The surface that this nanobody covered on a PilZ domain-containing protein from Chromatiaceae spanned several strands and their adjoining loops, mixing nonpolar side chains with acidic and basic ones. All structures and binding outcomes described here were computed, not measured.

Target sequence: MRLVTETEVSITRLASGQVITAKLINLSASGCAFHTDKVLDSGEELEILVRSPSERIEPLRRGARVARISQGESQHLVGVEFMNAED

Starting nanobody: QVQLQESGGGLVQAGGSLRLSCAASGSTSNILAMGWYRQAPGKEREFVAAITSGGSTNYRDSVKGRFTISRDNAKNTVYLQMNSLKPEDTAVYYCAAPRLSRGELYWYWGQGTQVTVSS

Co-folded model of the target and the binder:
């Protein structure tokens, strides 16, 4: 089950150190999706930091791998799978 | 629980070369990448180069063709060969390694090594 949220996500590309800020489209136990104007690579490894809108909920910080990219004209839909998860 | 130890910094004239080393020790399994960042006085830390566990390399545009990152997996050590050095390369260089543990990433940093390029 995926949650639809307005929460910001910070994406760090591990190969380059580039940080991308995006709005989270959905989040599940196994991964998440977001839009970005940056061209990512399939299979690319990332750090995903999902900050909660409530300070009472600890931020989600996960290793992830790019699983899907749907290219648009200016924005790309990126789906990632969390690494080392039990899913 | 990863320790990163940099070495190889120093003073060099413009046009010269240096080779930095970063040895990783401790719990080094699942390090996803190792790389170099640098910080000059009054500036923010910036990415220089990285090599992934799969062997892919990436470089800041201003160092491409001059710097080469490499890895000795048997020694858990990465190297940064810096050629054609310029005064603008002067900075403290930090080794960094993101390690995956139980689904979470932890970033480990070295203490930094000074590189000074004189004109």
């Amino acid at each position: 089950m995926r949650l639809v949220t307005e929460t910001e996500v910070s994406i760090t590309r591990l190969a380059s150190g580039q940080v991308i800020t995006a709005k989270l489209i959905n989040l599940s136990a196994s991964g998440c999706a977001f839009h970005t104007d940056k061209v990512l690579d399939s299979g690319e490894e990332l750090e995903i930091l999902v900050r909660s809108p409530s300070e009472r909920i600890e931020p989600l910080r996960r290793g992830a791998r790019v699983a899907r990219i749907s290219q648009g004209e200016s924005q790309h839909l990126v789906g990632v799978e969390f690494m080392n998860a039990e899913d | 629980q990863v320790q990163l130890q940099e070495s190889g910094g120093g003073l060099v004239q413009a046009g010269g070369s240096l080779r930095l080393s970063c040895a990783a020790s401790g719990s080094t399994s699942n390090i996803l990448a190792m790389g170099w960042y640098r910080q000059a006085p009054g500036k923010e830390r910036e990415f220089v180069a990285a090599i992934t566990s799969g062997g892919s390399t990436n470089y800041r545009d201003s160092v491409k063709g001059r710097f080469t990152i490499s890895r000795d997996n048997a020694k858990n050590t990465v190297y940064l060969q810096m050629n054609s050095l310029k005064p603008e390369d002067t900075a403290v260089y930090y080794c960094a390694a993101p390690r995956l543990s139980r689904g979470e990433l932890y970033w480990y940093w070295g203490q930094g090594t000074q590189v000074t390029v004189s004109s």

Each round tested a mutation in the template, the best binder up to that point. At the start, most contacts came from CDR3, the third of the nanobody's binding loops.

## Round 1: L32N

L32N placed an amide in CDR1, where leucine had rested against target L14 and M83. The prediction was a large loss for binding. No reliable pose emerged, perhaps because the short, polar asparagine covered this nonpolar patch poorly.

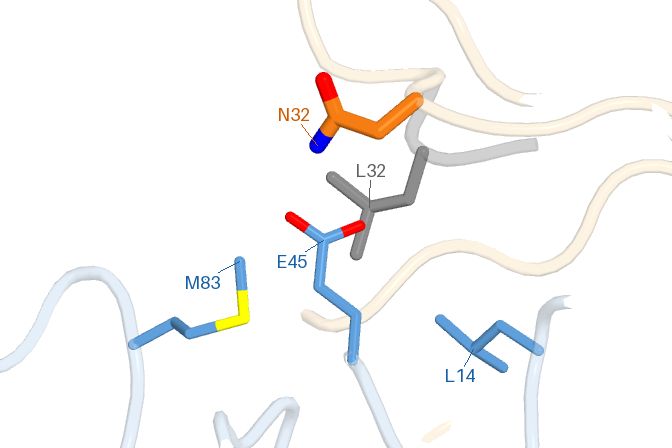
L32N overlaid on the template's pose, with the old side chain in gray, the new one in orange and target L14, E45 and M83 in blue. Here and below, any dashes link polar atoms that lie close in one sampled model; the text counts only contacts that most of the models share.

## Round 2: L105W

L105W enlarged a CDR3 leucine that touched target L14, E47, R62 and G63. Predicted affinity fell steeply. The variant could not be placed with confidence, and the rigid indole was probably too bulky to lie against these strands.

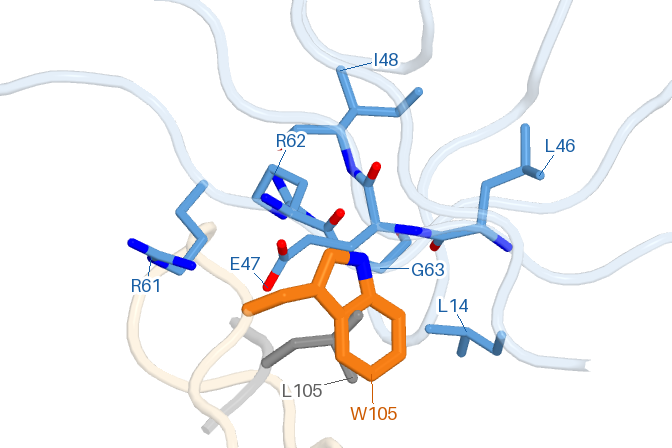
L105W overlaid on the template's pose, near target L14, E47 and R61 to G63.

## Round 3: L100M

L100M exchanged the CDR3 leucine lying against target M83 for methionine. Following the mutation, the modelled complex showed severely impaired binding. Its geometry was uncertain, but since both residues are hydrophobic, leucine's branched shape may have mattered.

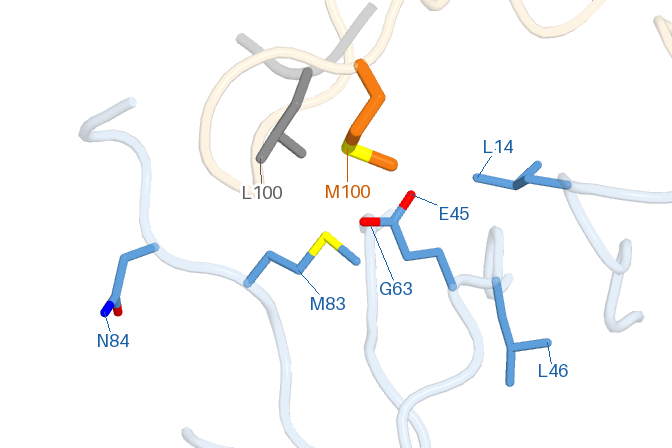
L100M amid target L14, E45, G63 and M83.

## Round 4: W107R

W107R replaced a CDR3 tryptophan that leaned on target L14 and hydrogen-bonded to target E47. Against the template, the variant was predicted to bind far more weakly. It had no dependable pose. Arginine can pair with glutamate, but presumably could not replace the indole's broad nonpolar face.

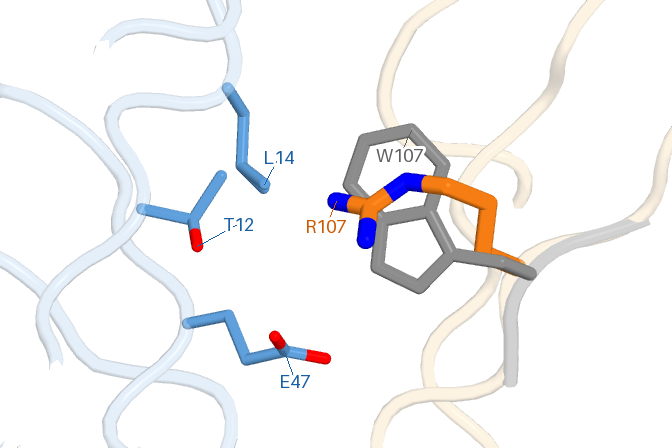
W107R overlaid on the template's pose, with target T12, L14 and E47.

## Round 5: A50F

A50F added a ring to a CDR2 alanine that only grazed target L14 and A15. This amounted to a heavy loss in predicted binding. The complex was left poorly defined, possibly because there was too little room for phenylalanine.

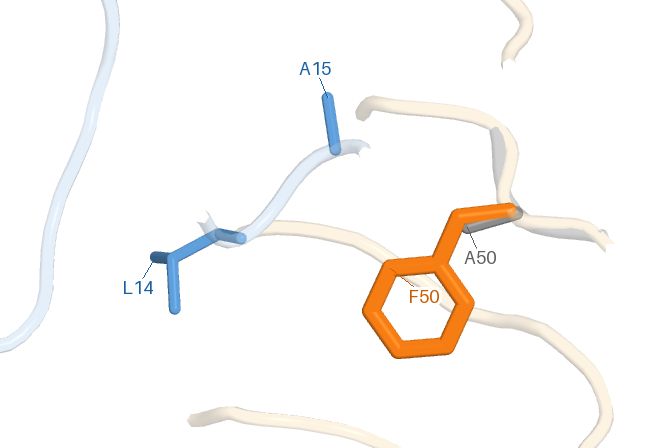
A50F overlaid on the template's pose, beside target L14 and A15.

## Round 6: L100H

L100H put an imidazole in place of the leucine contacting target M83. Computed affinity was greatly reduced, and no trustworthy pose remained. Taken with methionine, the flat, polar histidine suggested that this position depended on both shape and nonpolar character.

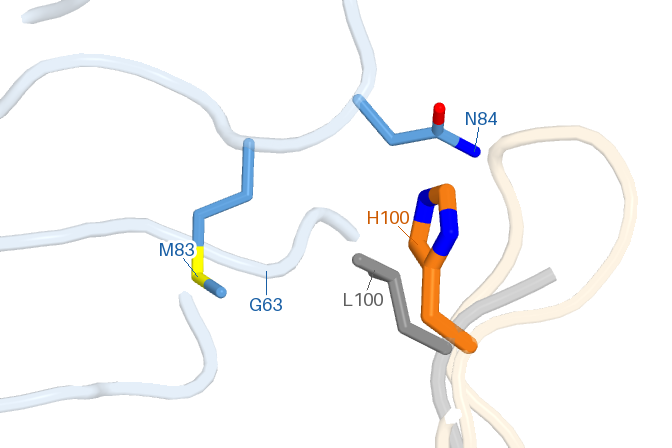
L100H overlaid on the template's pose, with target G63, M83 and N84.

## Round 7: L32D

L32D introduced an acid where leucine met target L14 and M83. Afterward, the complex showed much poorer predicted binding, with no settled arrangement. Like asparagine, aspartate was probably too short and polar here, and target E45 may also have repelled it.

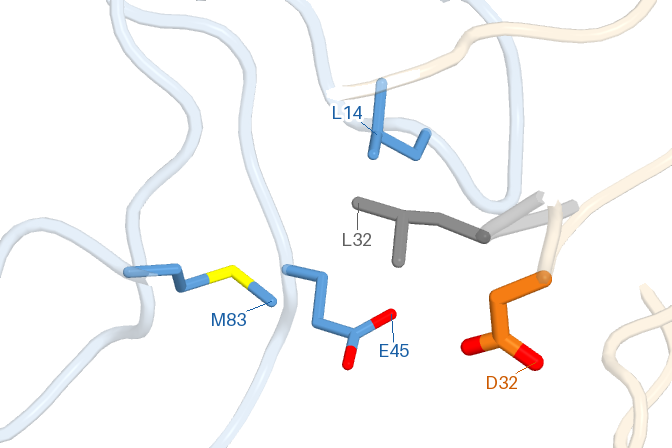
L32D overlaid on the template's pose, with target L14, E45 and M83.

## Round 8: E104Q

E104Q neutralized a CDR3 glutamate that brushed target R61 and R62. Variant and template were predicted to bind about equally, so the template stayed. Glutamine only skimmed R61, while binder N58 gained contact with target A15. The negative charge apparently contributed little despite the neighboring arginines.

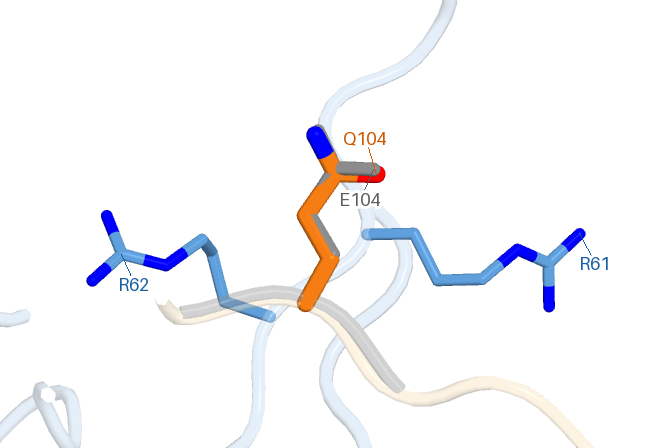
E104Q beside target R61 and R62.

## Round 9: L105V

L105V shortened the leucine lying across target L14, E47, R62 and G63. The prediction was a large gain for binding, and the variant became the template.

Valine kept the contact with E47, and its backbone hydrogen-bonded to that of target R61. Elsewhere, binder N30 settled against target A85. Given the opposite result with tryptophan, a compact side chain probably let CDR3 sit more comfortably along the strand.

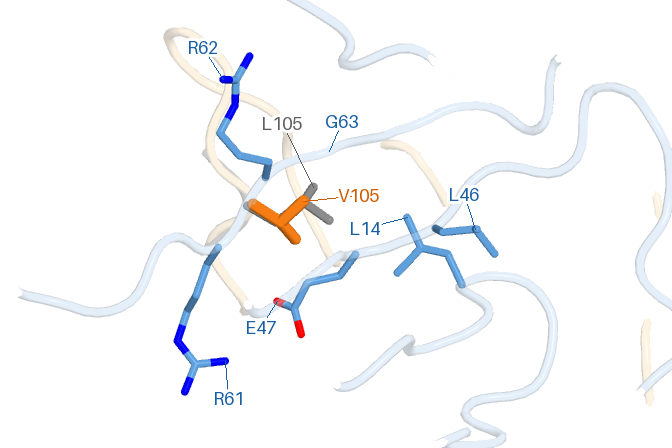
L105V among target L14, E47 and R61 to G63.

## Round 10: G103L

G103L gave a side chain to a CDR3 glycine whose backbone hydrogen-bonded to target R62 and G63. Predicted affinity was essentially unchanged, and glycine was retained. Leucine preserved those bonds and packed against target R62 and N84, while binder N58 lost contact with target S16. The backbone seemed to be what mattered here.

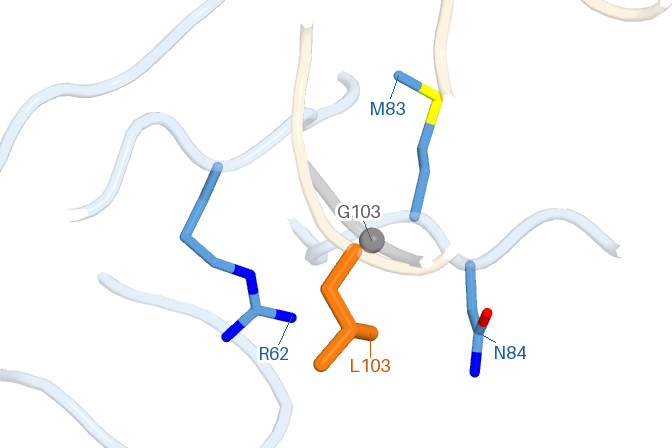
G103L with target R62, M83 and N84.

## Round 11: R99L

R99L removed a CDR3 arginine that, in the current template, formed a salt bridge with target D87. The resulting complex showed impaired binding in the prediction. Leucine found no lasting partner, and binder N30 parted from target A85. Losing the charge pair was the likely cause.

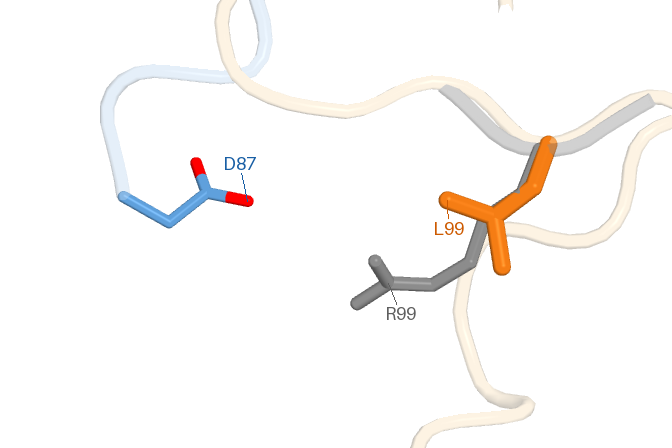
R99L near target D87.

## Round 12: R99H

R99H substituted histidine for the same arginine paired with target D87. The variant was expected to bind more weakly than the template. Histidine made no stable contact, and binder N30 and N58 lost their packing against target A85 and S16, respectively. Shorter and mostly neutral, histidine presumably lacked the necessary reach and charge, as leucine had.

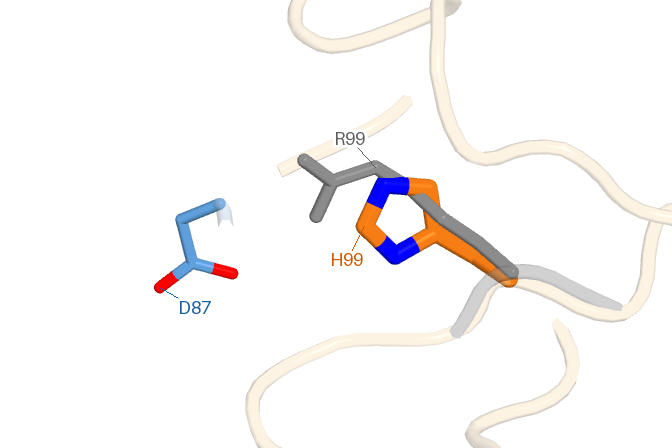
R99H near target D87.

## Round 13: E104R

E104R reversed the charge of the glutamate at the fringe of target R61, R62 and G63. This made little difference to predicted binding and was not kept.

The new arginine lay against R61, bringing like charges together. Binder V105 gained contact with target L14 but lost its backbone bond to R61, and binder N30 and N58 lost their packing. Gains and losses may have cancelled.

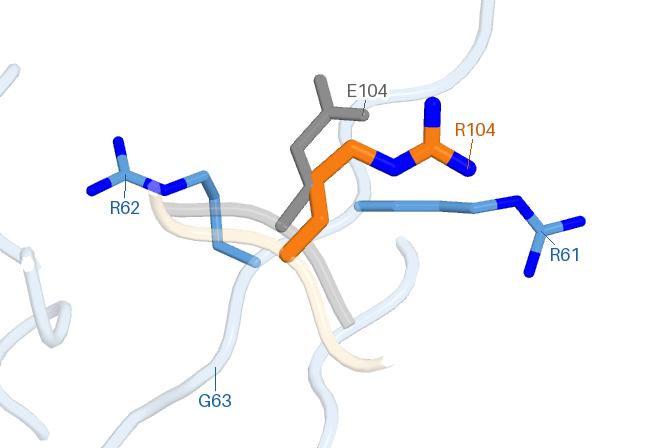
E104R alongside target R61, R62 and G63.

## Round 14: W107R

W107R, now in the template carrying V105, again replaced the tryptophan touching target L14 and E47. Modelled affinity dropped sharply, and no convincing pose was found. The change at binder position 105 had evidently not made the indole dispensable.

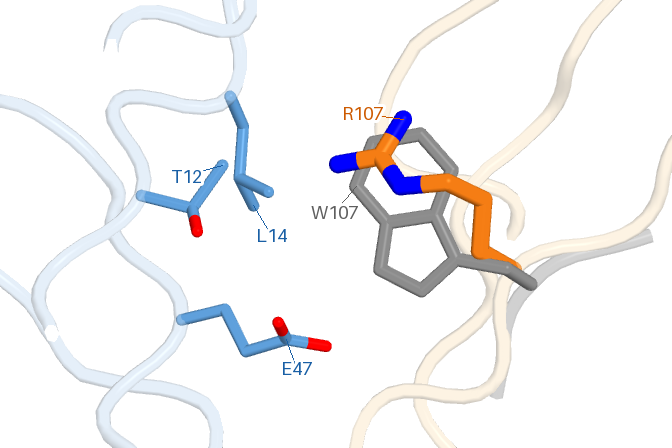
W107R with target T12, L14 and E47.

## Round 15: L32R

L32R put a long, basic side chain in place of the CDR1 leucine, which by now packed only against target L14. Following the mutation, the modelled complex showed improved binding, and this variant became the template.

Arginine still rested on L14 and added a salt bridge to target E45, despite the like charge of target R65 nearby. In the binder's framework, Y37 packed against target S16 and hydrogen-bonded to the backbone of S16 and G17. The packing of binder N30 and N58 was lost, as was the backbone bond from binder V105 to target R61. Unlike asparagine or aspartate, arginine probably had enough hydrocarbon stem to cover L14 while its tip reached the acid.

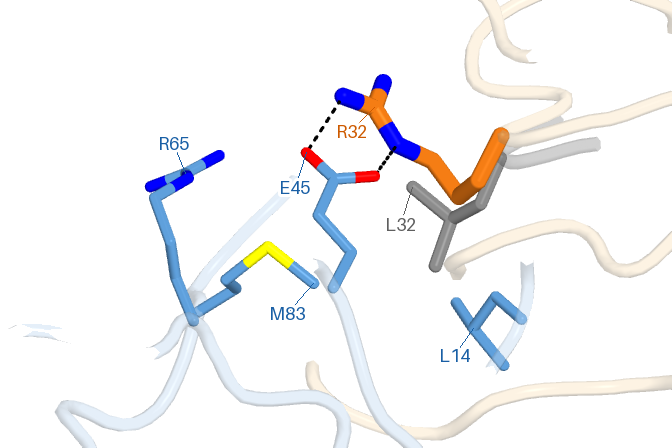
L32R with target L14, E45, R65 and M83.

## Round 16: A33S

A33S added a hydroxyl to a CDR1 alanine in marginal contact with target L14. The computed result was a large loss for binding, with no reliable pose. So slight a contact did not explain the outcome.

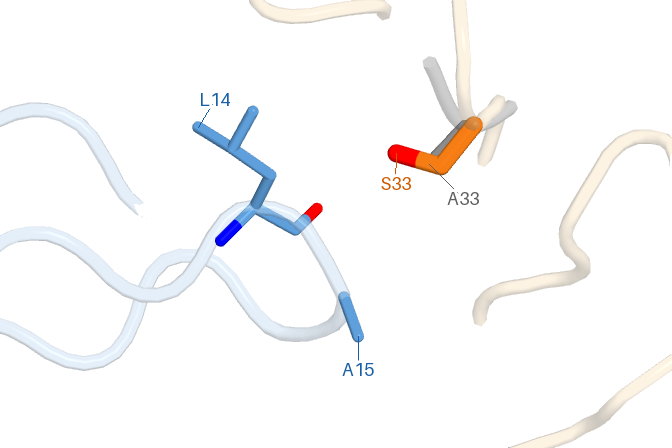
A33S overlaid on the template's pose, beside target L14 and A15.

## Round 17: W107K

W107K exchanged the tryptophan spanning target L14 and E47 for lysine. Predicted affinity was much reduced, and the binder's placement became uncertain. As with arginine, a flexible cation seemed a poor substitute for a ring that both packed and donated a hydrogen bond.

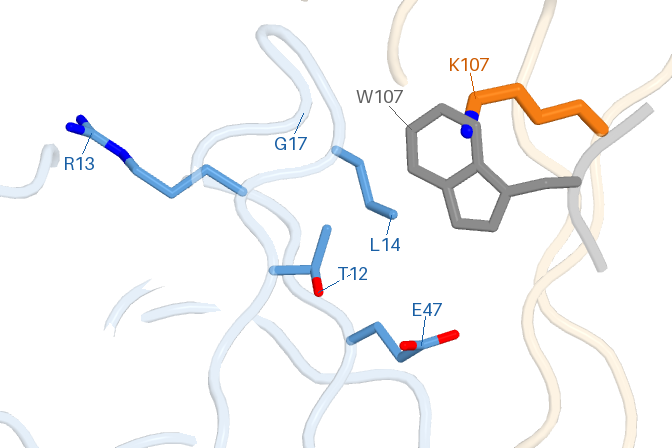
W107K among target T12, R13, L14, G17 and E47.

## What the predictions favored

The best design carried L32R/L105V and was predicted to bind far better than the starting nanobody, with a confidently modelled interface.

Final nanobody: QVQLQESGGGLVQAGGSLRLSCAASGSTSNIRAMGWYRQAPGKEREFVAAITSGGSTNYRDSVKGRFTISRDNAKNTVYLQMNSLKPEDTAVYYCAAPRLSRGEVYWYWGQGTQVTVSS

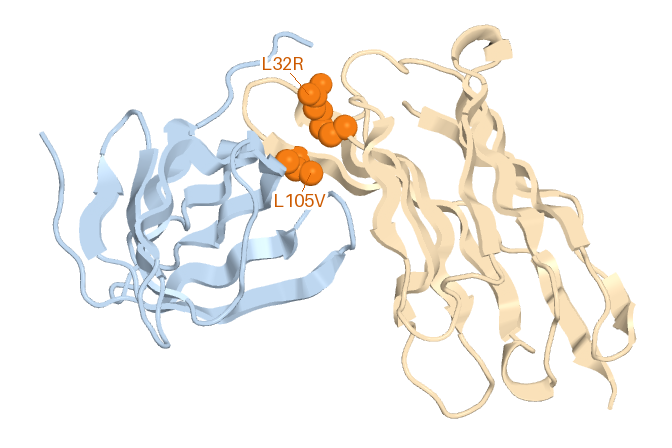
The final complex, with the target in pale blue, the binder in pale orange and the L32R/L105V side chains as orange spheres.

The predictions favored a binder that surrounded target L14 with nonpolar surface and met the nearby acids with polar groups. Binder R32, P98, V105 and W107 all touched L14. Position 32 did best with a long cation reaching target E45, position 105 with a compact hydrophobe, and position 107 with an indole bonding to target E47. Arginine was preferred at binder position 99, opposite target D87, and leucine at 100, against target M83 and A85.

Around this center, the backbone of binder G103 held target R62 and G63, while binder Y37, F47 and T52 covered the target's A15 to G17 stretch. Binder positions 103 and 104 tolerated the mutations tried, without benefit. The predictions disfavored short polar residues at 32, aromatic bulk at 50 or 105, serine at 33, loss of the charge at 99, methionine or histidine at 100, and flexible cations at 107.